Interviewer: The target is a type II toxin-antitoxin system RelE/ParE family toxin from Endozoicomonas, possibly one domain of it.

Target sequence: MKVRLSVAARDDYRKIATYLDEHCPAVTDRILDTLKFNLDRLQDHPMAGNKVGRYRKIQVVGTPYVMYYLLTTSELLVVRIFHEKQKR

Starting nanobody, numbered sequentially along the chain: EVQLVESGGGLVQAGGSLRLSCAASGRTFDLERWGWFRQAPGKERTFVARIQLEENRTYYADSVKGRFTISRDNAKNTVYLQMNSLKPEDTAIYYCAAHVLGEDGILSDYWGQGTQVTVSS

Predicted starting complex, target first:
């Protein structure tokens, strides 16, 4: 299953990367690598996230971030990436 | 697809300088964040420096601040790491890497093969 980020999720990703670089640049790559690792796992296990309406929600294990995504027949679309405290 | 090729490594005396180059080829349009990492024998690979394309901002590991400078030549699709005041602790394989988020929404990681830097006392 192909995994990609929506326009909004790409913006979220870039904002996260910029924030980490500005405050803790040695950590940025670890967080982004972990995000990529979890996206690669979702490619193999697209149903791993919990259903939230028409979306699925999954914690990016090892980071404070949560991904919301949609599934189609052939594609997993990440729609947002939020800090775990941001949506509460 | 992007290919990254490092060059400029070698043997240098402590206190000396070296300049590493990382040339990118292929679909370089999407390169936004380039960095240098290094791996000393028996240790994990660690962050050295990064340049962020859009705002031309640079970031450094604390252990290299003031001694190393990352820069970019857009015309040559090349990133440089100027290493001054080298110490034996800087001995490592230096890797060029990029995290690429394409306009198609696909995340890709590209790594060079590495270039050895050896700093003798």
């Amino acid at each position: 299953m192909k995994v990609r980020l929506s326009v909004a999720a790409r913006d979220d990703y870039r904002k996260i990367a910029t924030y980490l670089d500005e405050h803790c640049p040695a950590v940025t790559d670890r967080i982004l690598d972990t995000l990529k690792f979890n996206l690669d796992r979702l490619q193999d296990h697209p149903m791993a996230g919990n259903k939230v309406g028409r979306y699925r929600k999954i914690q990016v294990v090892g980071t404070p971030y949560v991904m919301y995504y949609l599934l189609t027949t052939s594609e997993l679309l990440v729609v947002r990436i939020f800090h775990e405290k941001q949506k509460r | 697809e992007v290919q990254l090729v490092e060059s400029g490594g070698g043997l240098v005396q402590a206190g000396g300088s070296l300049r590493l180059s990382c040339a990118a080829s292929g679909r370089t349009f999407d390169l936004e964040r380039w960095g240098w990492f290094r791996q000393a024998p028996g240790k994990e690979r660690t962050f050295v420096a990064r340049i962020q394309l859009e705002e031309n901002r640079t970031y450094y590991a604390d252990s290299v601040k003031g001694r190393f400078t990352i820069s970019r030549d857009n015309a040559k699709n090349t990133v440089y790491l100027q290493m001054n005041s080298l110490k034996p602790e800087d001995t490592a394989i230096y890797y060029c890497a990029a995290h690429v988020l394409g306009e198609d929404g696909i995340l890709s990681d590209y790594w060079g093969q590495g270039t050895q830097v050896t700093v003798s006392s």

Designer: Every structure here is computed, and every effect reflects how a prediction model scores the interface, so nothing is measured.

Interviewer: The first trial gives the binder isoleucine in place of Arg33 in CDR1 and lysine in place of Arg57 in CDR2. What happens?

Designer: The score is essentially unchanged, so the starting sequence remains the working design. Arg33 had a salt bridge to the target's Asp21, and Arg57 to its Glu22, whereas their replacements only graze the surface. The binder's Gln52 now hydrogen-bonds to the target's Asp21 and Ala17 backbone, which may compensate.

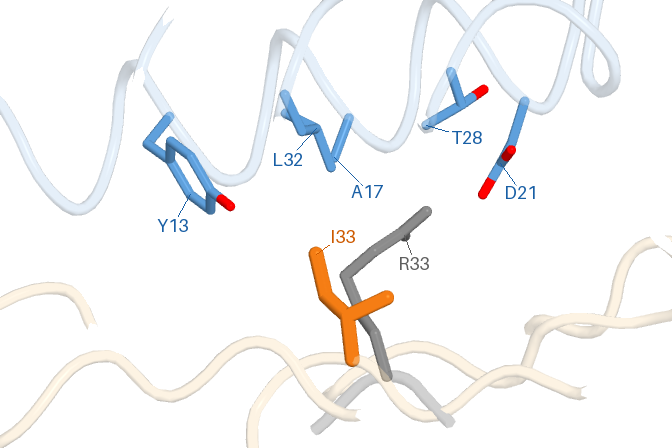
Isoleucine in place of Arg33 near target Tyr13, Ala17 and Asp21, with the old side chain gray, the new one orange and target residues blue. Each close-up shows one of several predicted models, with close polar atoms joined by dashes; a bond that most other predictions lack is treated as absent in the text.

Interviewer: What about glycine in place of Arg50 in CDR2, with phenylalanine in place of Leu101 in CDR3?

Designer: The modelled interaction gets weaker. Arg50 bridged the target's Asp21 and Asp29, and glycine has no side chain to do that. Phe101 keeps most of leucine's packing but loses contact with target Arg14. I suspect the missing charge, though either substitution could be responsible.

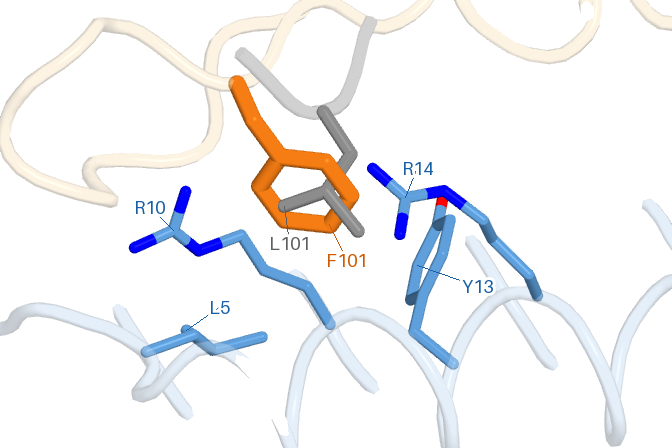
Phenylalanine in place of Leu101, with target Leu5, Arg10, Tyr13 and Arg14.

Interviewer: And isoleucine in place of Arg33 again, now with serine in place of Glu103 in CDR3?

Designer: The predicted effect is neutral. Ser103 keeps the hydrogen bond to target Arg10, which uses the binder's backbone and so needs no glutamate. Ile33 again gives up the salt bridge, and binder Gln52 again reaches target Asp21.

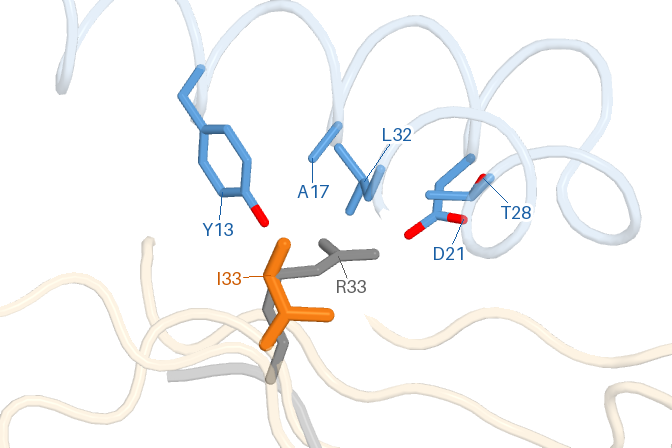
Isoleucine in place of Arg33, with target Tyr13, Ala17, Asp21 and Leu32.

Interviewer: Suppose isoleucine goes in place of both Arg50 and CDR3's Gly105.

Designer: That variant is less likely to bind, by the model. Ile50 only brushes target Asp21 and cannot form salt bridges. Gly105 had a backbone-to-backbone hydrogen bond with Leu5, on a target strand, and Ile105 makes no lasting contact. Either loss could account for the decline.

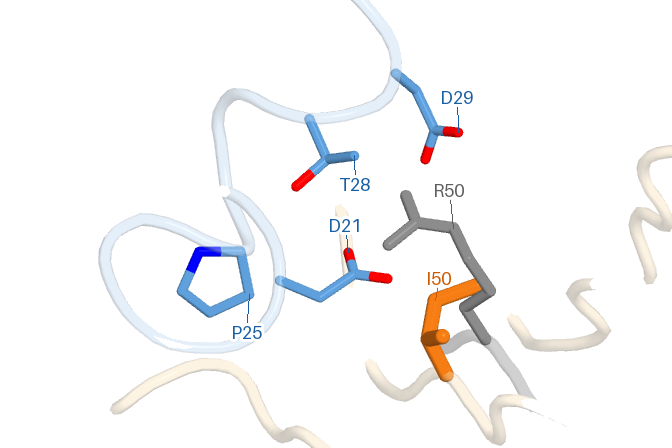
Isoleucine in place of Arg50, with target Asp21, Pro25, Thr28 and Asp29.

Interviewer: How does isoleucine in place of Leu101 fare alone?

Designer: It is superior by the score and becomes the working design. Ile101 still packs against the target's Arg10, Tyr13 and Arg14, but gives up leucine's backbone hydrogen bond to Arg14 and its contact with target Leu5. The binder's Leu107 now covers Leu5. Branching nearer the backbone may let these hydrophobic side chains share the surface better.

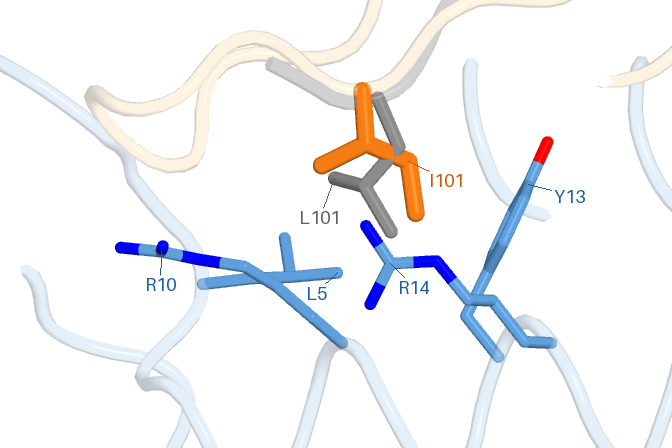
Isoleucine in place of Leu101, with target Leu5, Arg10, Tyr13 and Arg14.

Interviewer: From there, what about asparagine in place of Arg33 and proline in place of Ile106 in CDR3?

Designer: The predicted effect is strongly negative, and the model cannot place the binder reliably. Arg33 had reached the target's Ala17, Thr18 and Asp21, while Ile106 skimmed its strand from Lys2 to Arg4. Proline might distort the backbone beside binder Gly105, but without a dependable structure that is conjecture.

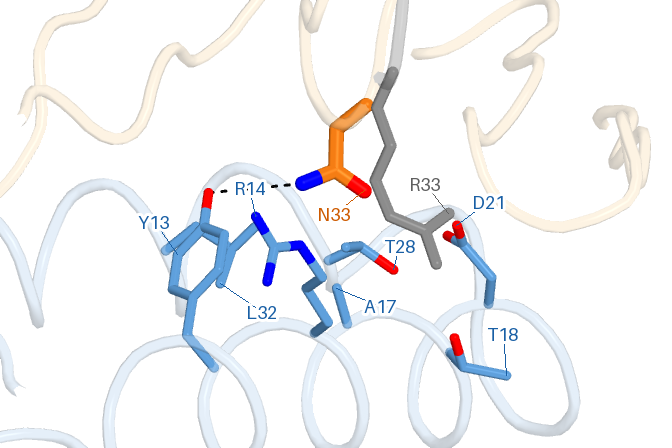
Asparagine in place of Arg33, with target Ala17, Thr18 and Asp21.

Interviewer: What does glutamate in place of Asp104 in CDR3 do?

Designer: The score hardly moves, and the substitution is not kept. Aspartate lay at the fringe of the target's Arg4 and Arg10. Glutamate carries the same charge farther out, yet it too makes only glancing contact.

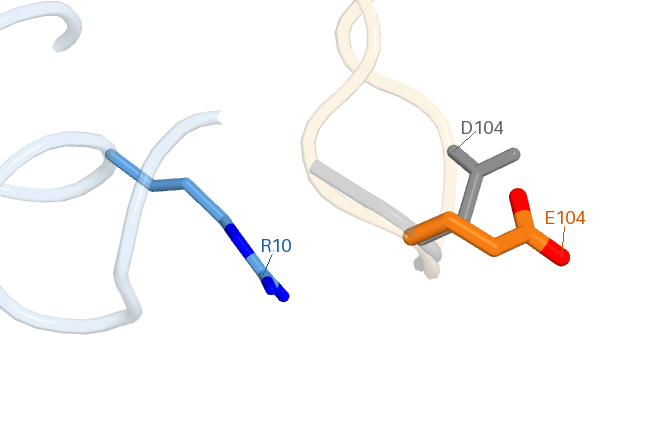
Glutamate in place of Asp104, with target Arg10.

Interviewer: Then valine in place of Ile101, together with glutamate in place of Gly105?

Designer: The pair is inferior by the score. Valine packs against the same target residues as isoleucine, but Glu105 loses the backbone bond to target Leu5. Binder Glu103 trades its bond to target Arg10 for a salt bridge with Arg4, suggesting a shifted loop. Position 105 is the likelier cause, though it is not isolated.

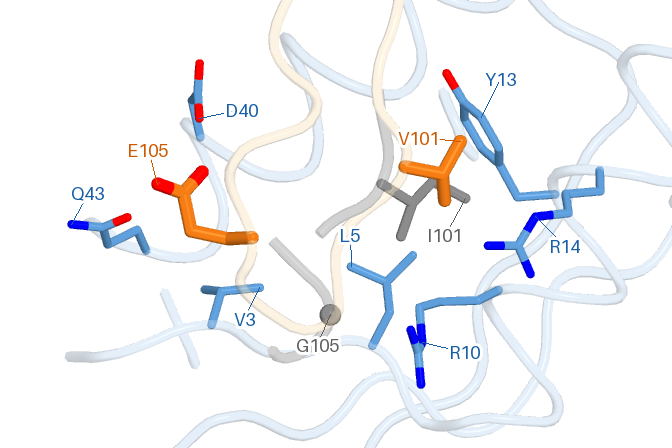
Valine in place of Ile101 and glutamate in place of Gly105, with target Leu5, Arg10, Tyr13 and Arg14.

Interviewer: What if tyrosine goes in place of both Arg33 and Gly105?

Designer: The modelled interaction gets much weaker. Tyr33 keeps the packing on target Ala17 but not the polar links to Thr18 and Asp21. Tyr105 rests on the target's Val3 and Leu5 without the backbone bond. Isoleucine, glutamate and tyrosine all lose that bond, so I infer that glycine's small size or flexibility lets the backbones meet.

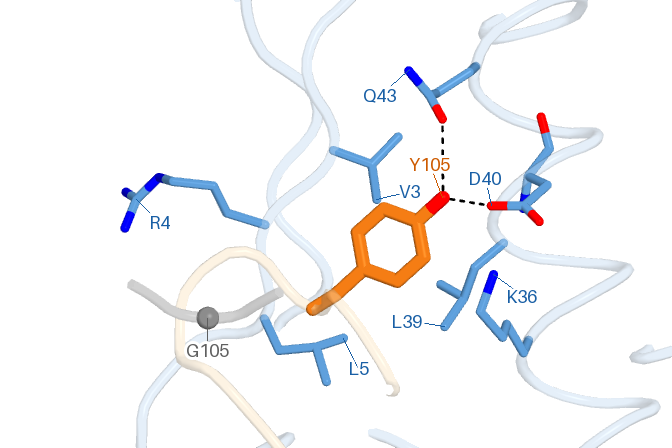
Tyrosine in place of Gly105 near target Val3, Arg4 and Leu5, with the old binder laid onto the new pose.

Interviewer: How about arginine in place of Tyr59 in CDR2?

Designer: By the model, the binder becomes less likely to bind. Tyrosine lay across the target's Asp21, Glu22 and Pro25 and hydrogen-bonded to Glu22. Arginine engages only Asp21, bonding to its backbone without forming a salt bridge. Even beside acidic residues, a broad ring seems more useful here than a positive charge.

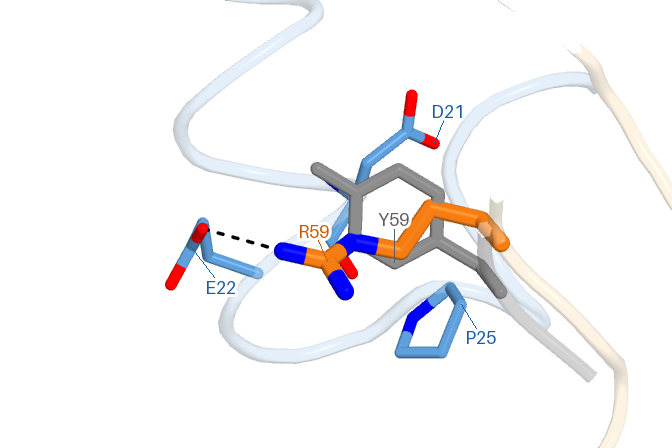
Arginine in place of Tyr59, with target Asp21, Glu22 and Pro25.

Interviewer: And glutamate in place of Arg33, with arginine in place of Ile101?

Designer: That is far inferior by the score, and no trustworthy arrangement of the complex emerges. In the working design's geometry, Glu33 would face the target's Asp21, and Arg101 its Arg10 and Arg14. Repulsion at either site is plausible, but there are no new contacts to confirm it.

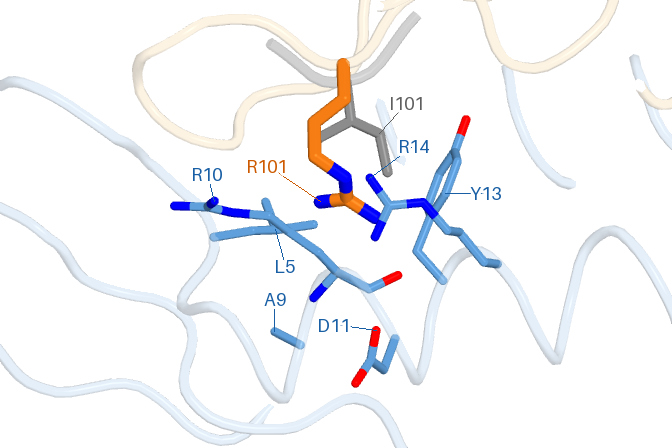
Arginine in place of Ile101 near target Arg10, Tyr13 and Arg14, with the variant laid onto the earlier design's pose.

Interviewer: What follows from asparagine in place of Leu107 in CDR3?

Designer: The predicted effect is negative. Leucine nestled among the target's Leu5, Tyr13, Lys36 and Leu39, and asparagine retains only Lys36. A polar amide probably makes a poor cover for this largely hydrophobic patch.

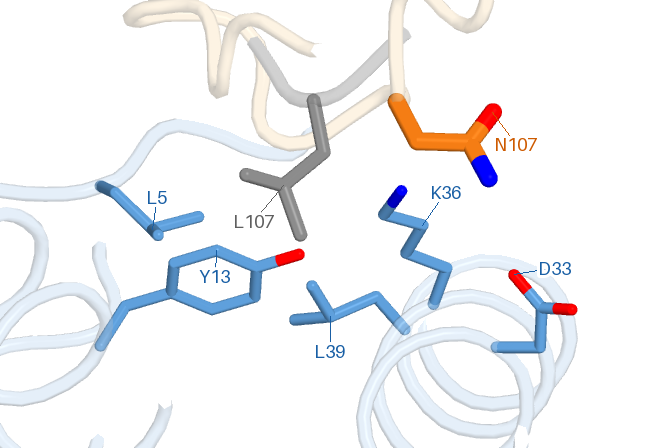
Asparagine in place of Leu107, with target Leu5, Tyr13, Lys36 and Leu39.

Interviewer: What about lysine in place of Arg33 and glutamate in place of Asp109 in CDR3?

Designer: Both preserve charge, yet the modelled interaction gets weaker. Lys33 packs against target Leu32 and abandons arginine's links to Ala17, Thr18 and Asp21. Glu109, like the aspartate before it, sits near the target's negatively charged Asp33. Since isoleucine was tolerated at binder position 33 earlier, the lost links may not be the whole explanation.

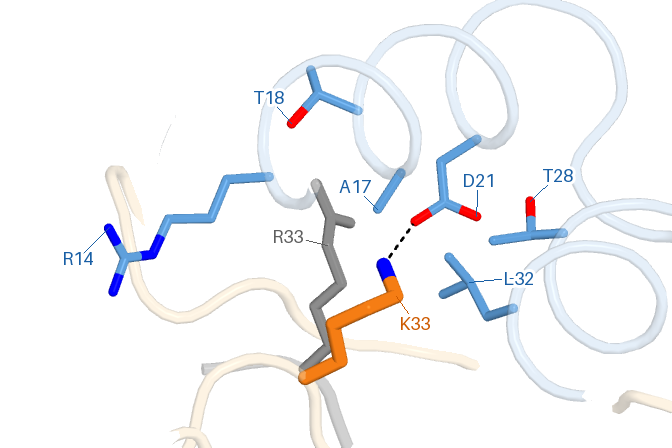
Lysine in place of Arg33, with target Ala17, Thr18, Asp21 and Leu32.

Interviewer: Does alanine in place of Glu32 in CDR1 change anything?

Designer: The variant is about as likely to bind, by the model, and the working design stays. The salt bridge to target Arg14 disappears, and alanine makes no lasting contact. That bridge apparently adds little, as is common for charge pairs exposed to water.

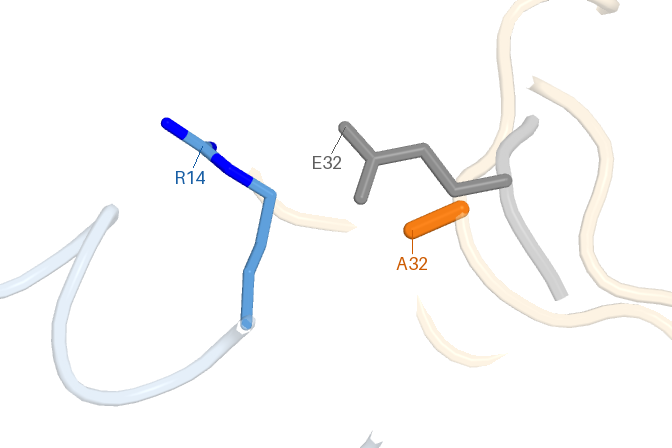
Alanine in place of Glu32, with target Arg14.

Interviewer: And tyrosine in place of Gln52 in CDR2, with serine in place of Gly102 in CDR3?

Designer: The modelled interaction gets stronger, and both substitutions join the working design. Gln52 had no stable contact there, whereas Tyr52 packs against the target's Ala17 and Asp21 and hydrogen-bonds to Asp21. The binder's Arg33 and Arg57 give up their salt bridges and bond to target Tyr13 and Thr18, respectively. Ser102, like glycine, only grazes target Arg10, so tyrosine is the likelier contributor, though it is not tried alone.

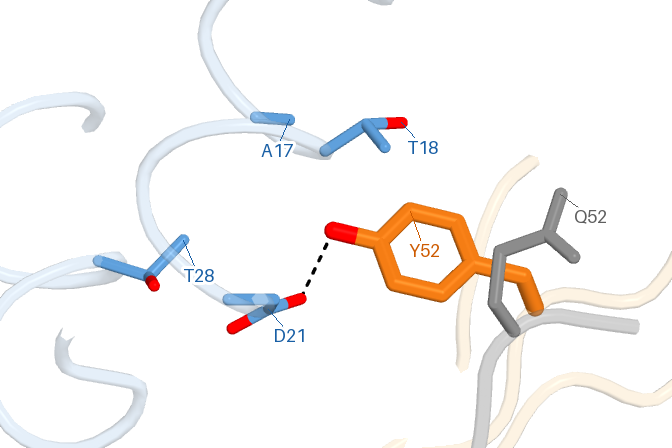
Tyrosine in place of Gln52, with target Ala17, Thr18, Asp21 and Thr28.

Interviewer: What does tyrosine in place of Ser108 in CDR3 bring?

Designer: There is no appreciable predicted effect, so serine stays. It only skimmed target Lys36, and the larger ring finds no steady partner. Binder Arg33 loses its bond to target Tyr13, and binder Leu107 its contact with target Leu39, at no evident cost.

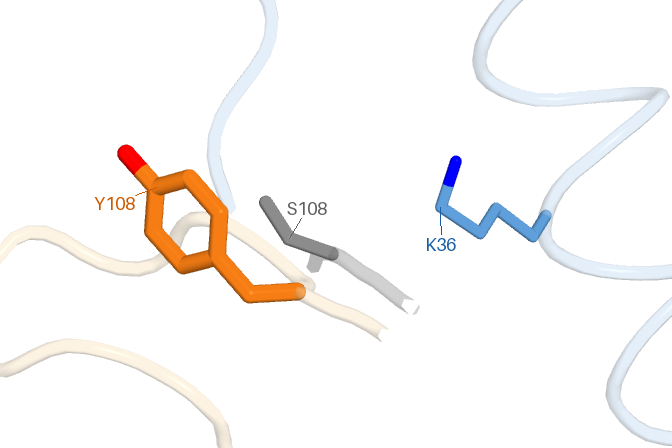
Tyrosine in place of Ser108, with target Lys36.

Interviewer: How about arginine in place of Ile106 and lysine in place of Asp109?

Designer: This variant is more likely to bind, by the model, and both substitutions are kept. Lys109 turns a like-charge encounter with target Asp33 into a salt bridge, a plausible source of the gain. Arg106 replaces isoleucine's light touch on the target strand with a positive charge near Lys2, which does not explain an improvement. Their separate effects are unknown.

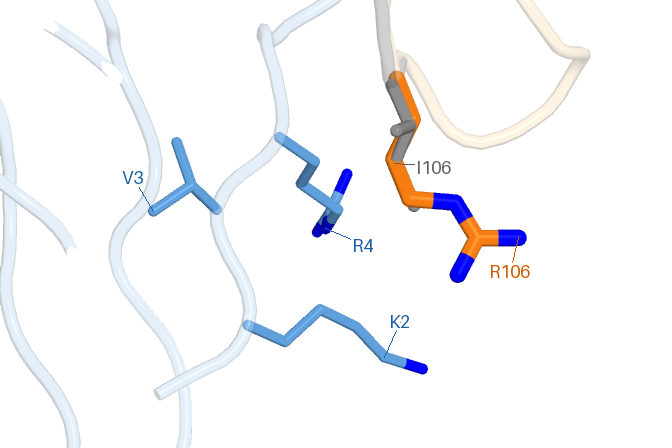
Arginine in place of Ile106, with target Lys2, Val3 and Arg4.

Interviewer: Which design comes out best overall?

Designer: That one, carrying Tyr52, Ile101, Ser102, Arg106 and Lys109. It is far superior to the start by the score, and its interface is predicted with confidence.

Final sequence: EVQLVESGGGLVQAGGSLRLSCAASGRTFDLERWGWFRQAPGKERTFVARIYLEENRTYYADSVKGRFTISRDNAKNTVYLQMNSLKPEDTAIYYCAAHVISEDGRLSKYWGQGTQVTVSS

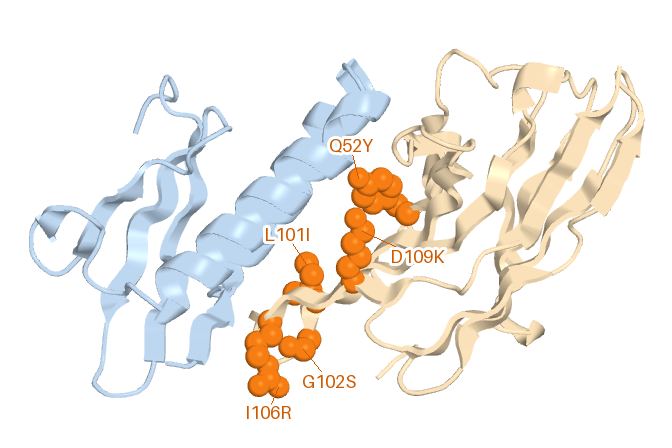
The whole final complex, with the target pale blue, the binder pale orange and side chains that differ from the start as orange spheres.

Interviewer: So what does this target want from a binder?

Designer: Along its acidic helical surface, the predictions favor binder Arg50 bridging target Asp21 and Asp29, and a positive residue at binder position 109 facing target Asp33. They favor tyrosines at binder positions 52 and 59, covering the target's Ala17, Asp21 and Glu22. The framework's Phe37 and Phe47 pack against target Asp29 and Pro25, though neither is varied.

In CDR3, they favor hydrophobic side chains around target Tyr13, with isoleucine at 101 and leucine at 107, and glycine at 105 for backbone pairing with target Leu5. Binder positions 32, 103, 104 and 108 tolerate the replacements tried.

The predictions argue against arginine at binder position 59 and a polar residue at 107. Less firmly, because those substitutions came in pairs, they also discourage removing Arg50, adding bulk at 105, putting proline at 106, and placing like charges opposite the target's Asp21 or its Arg10 and Arg14.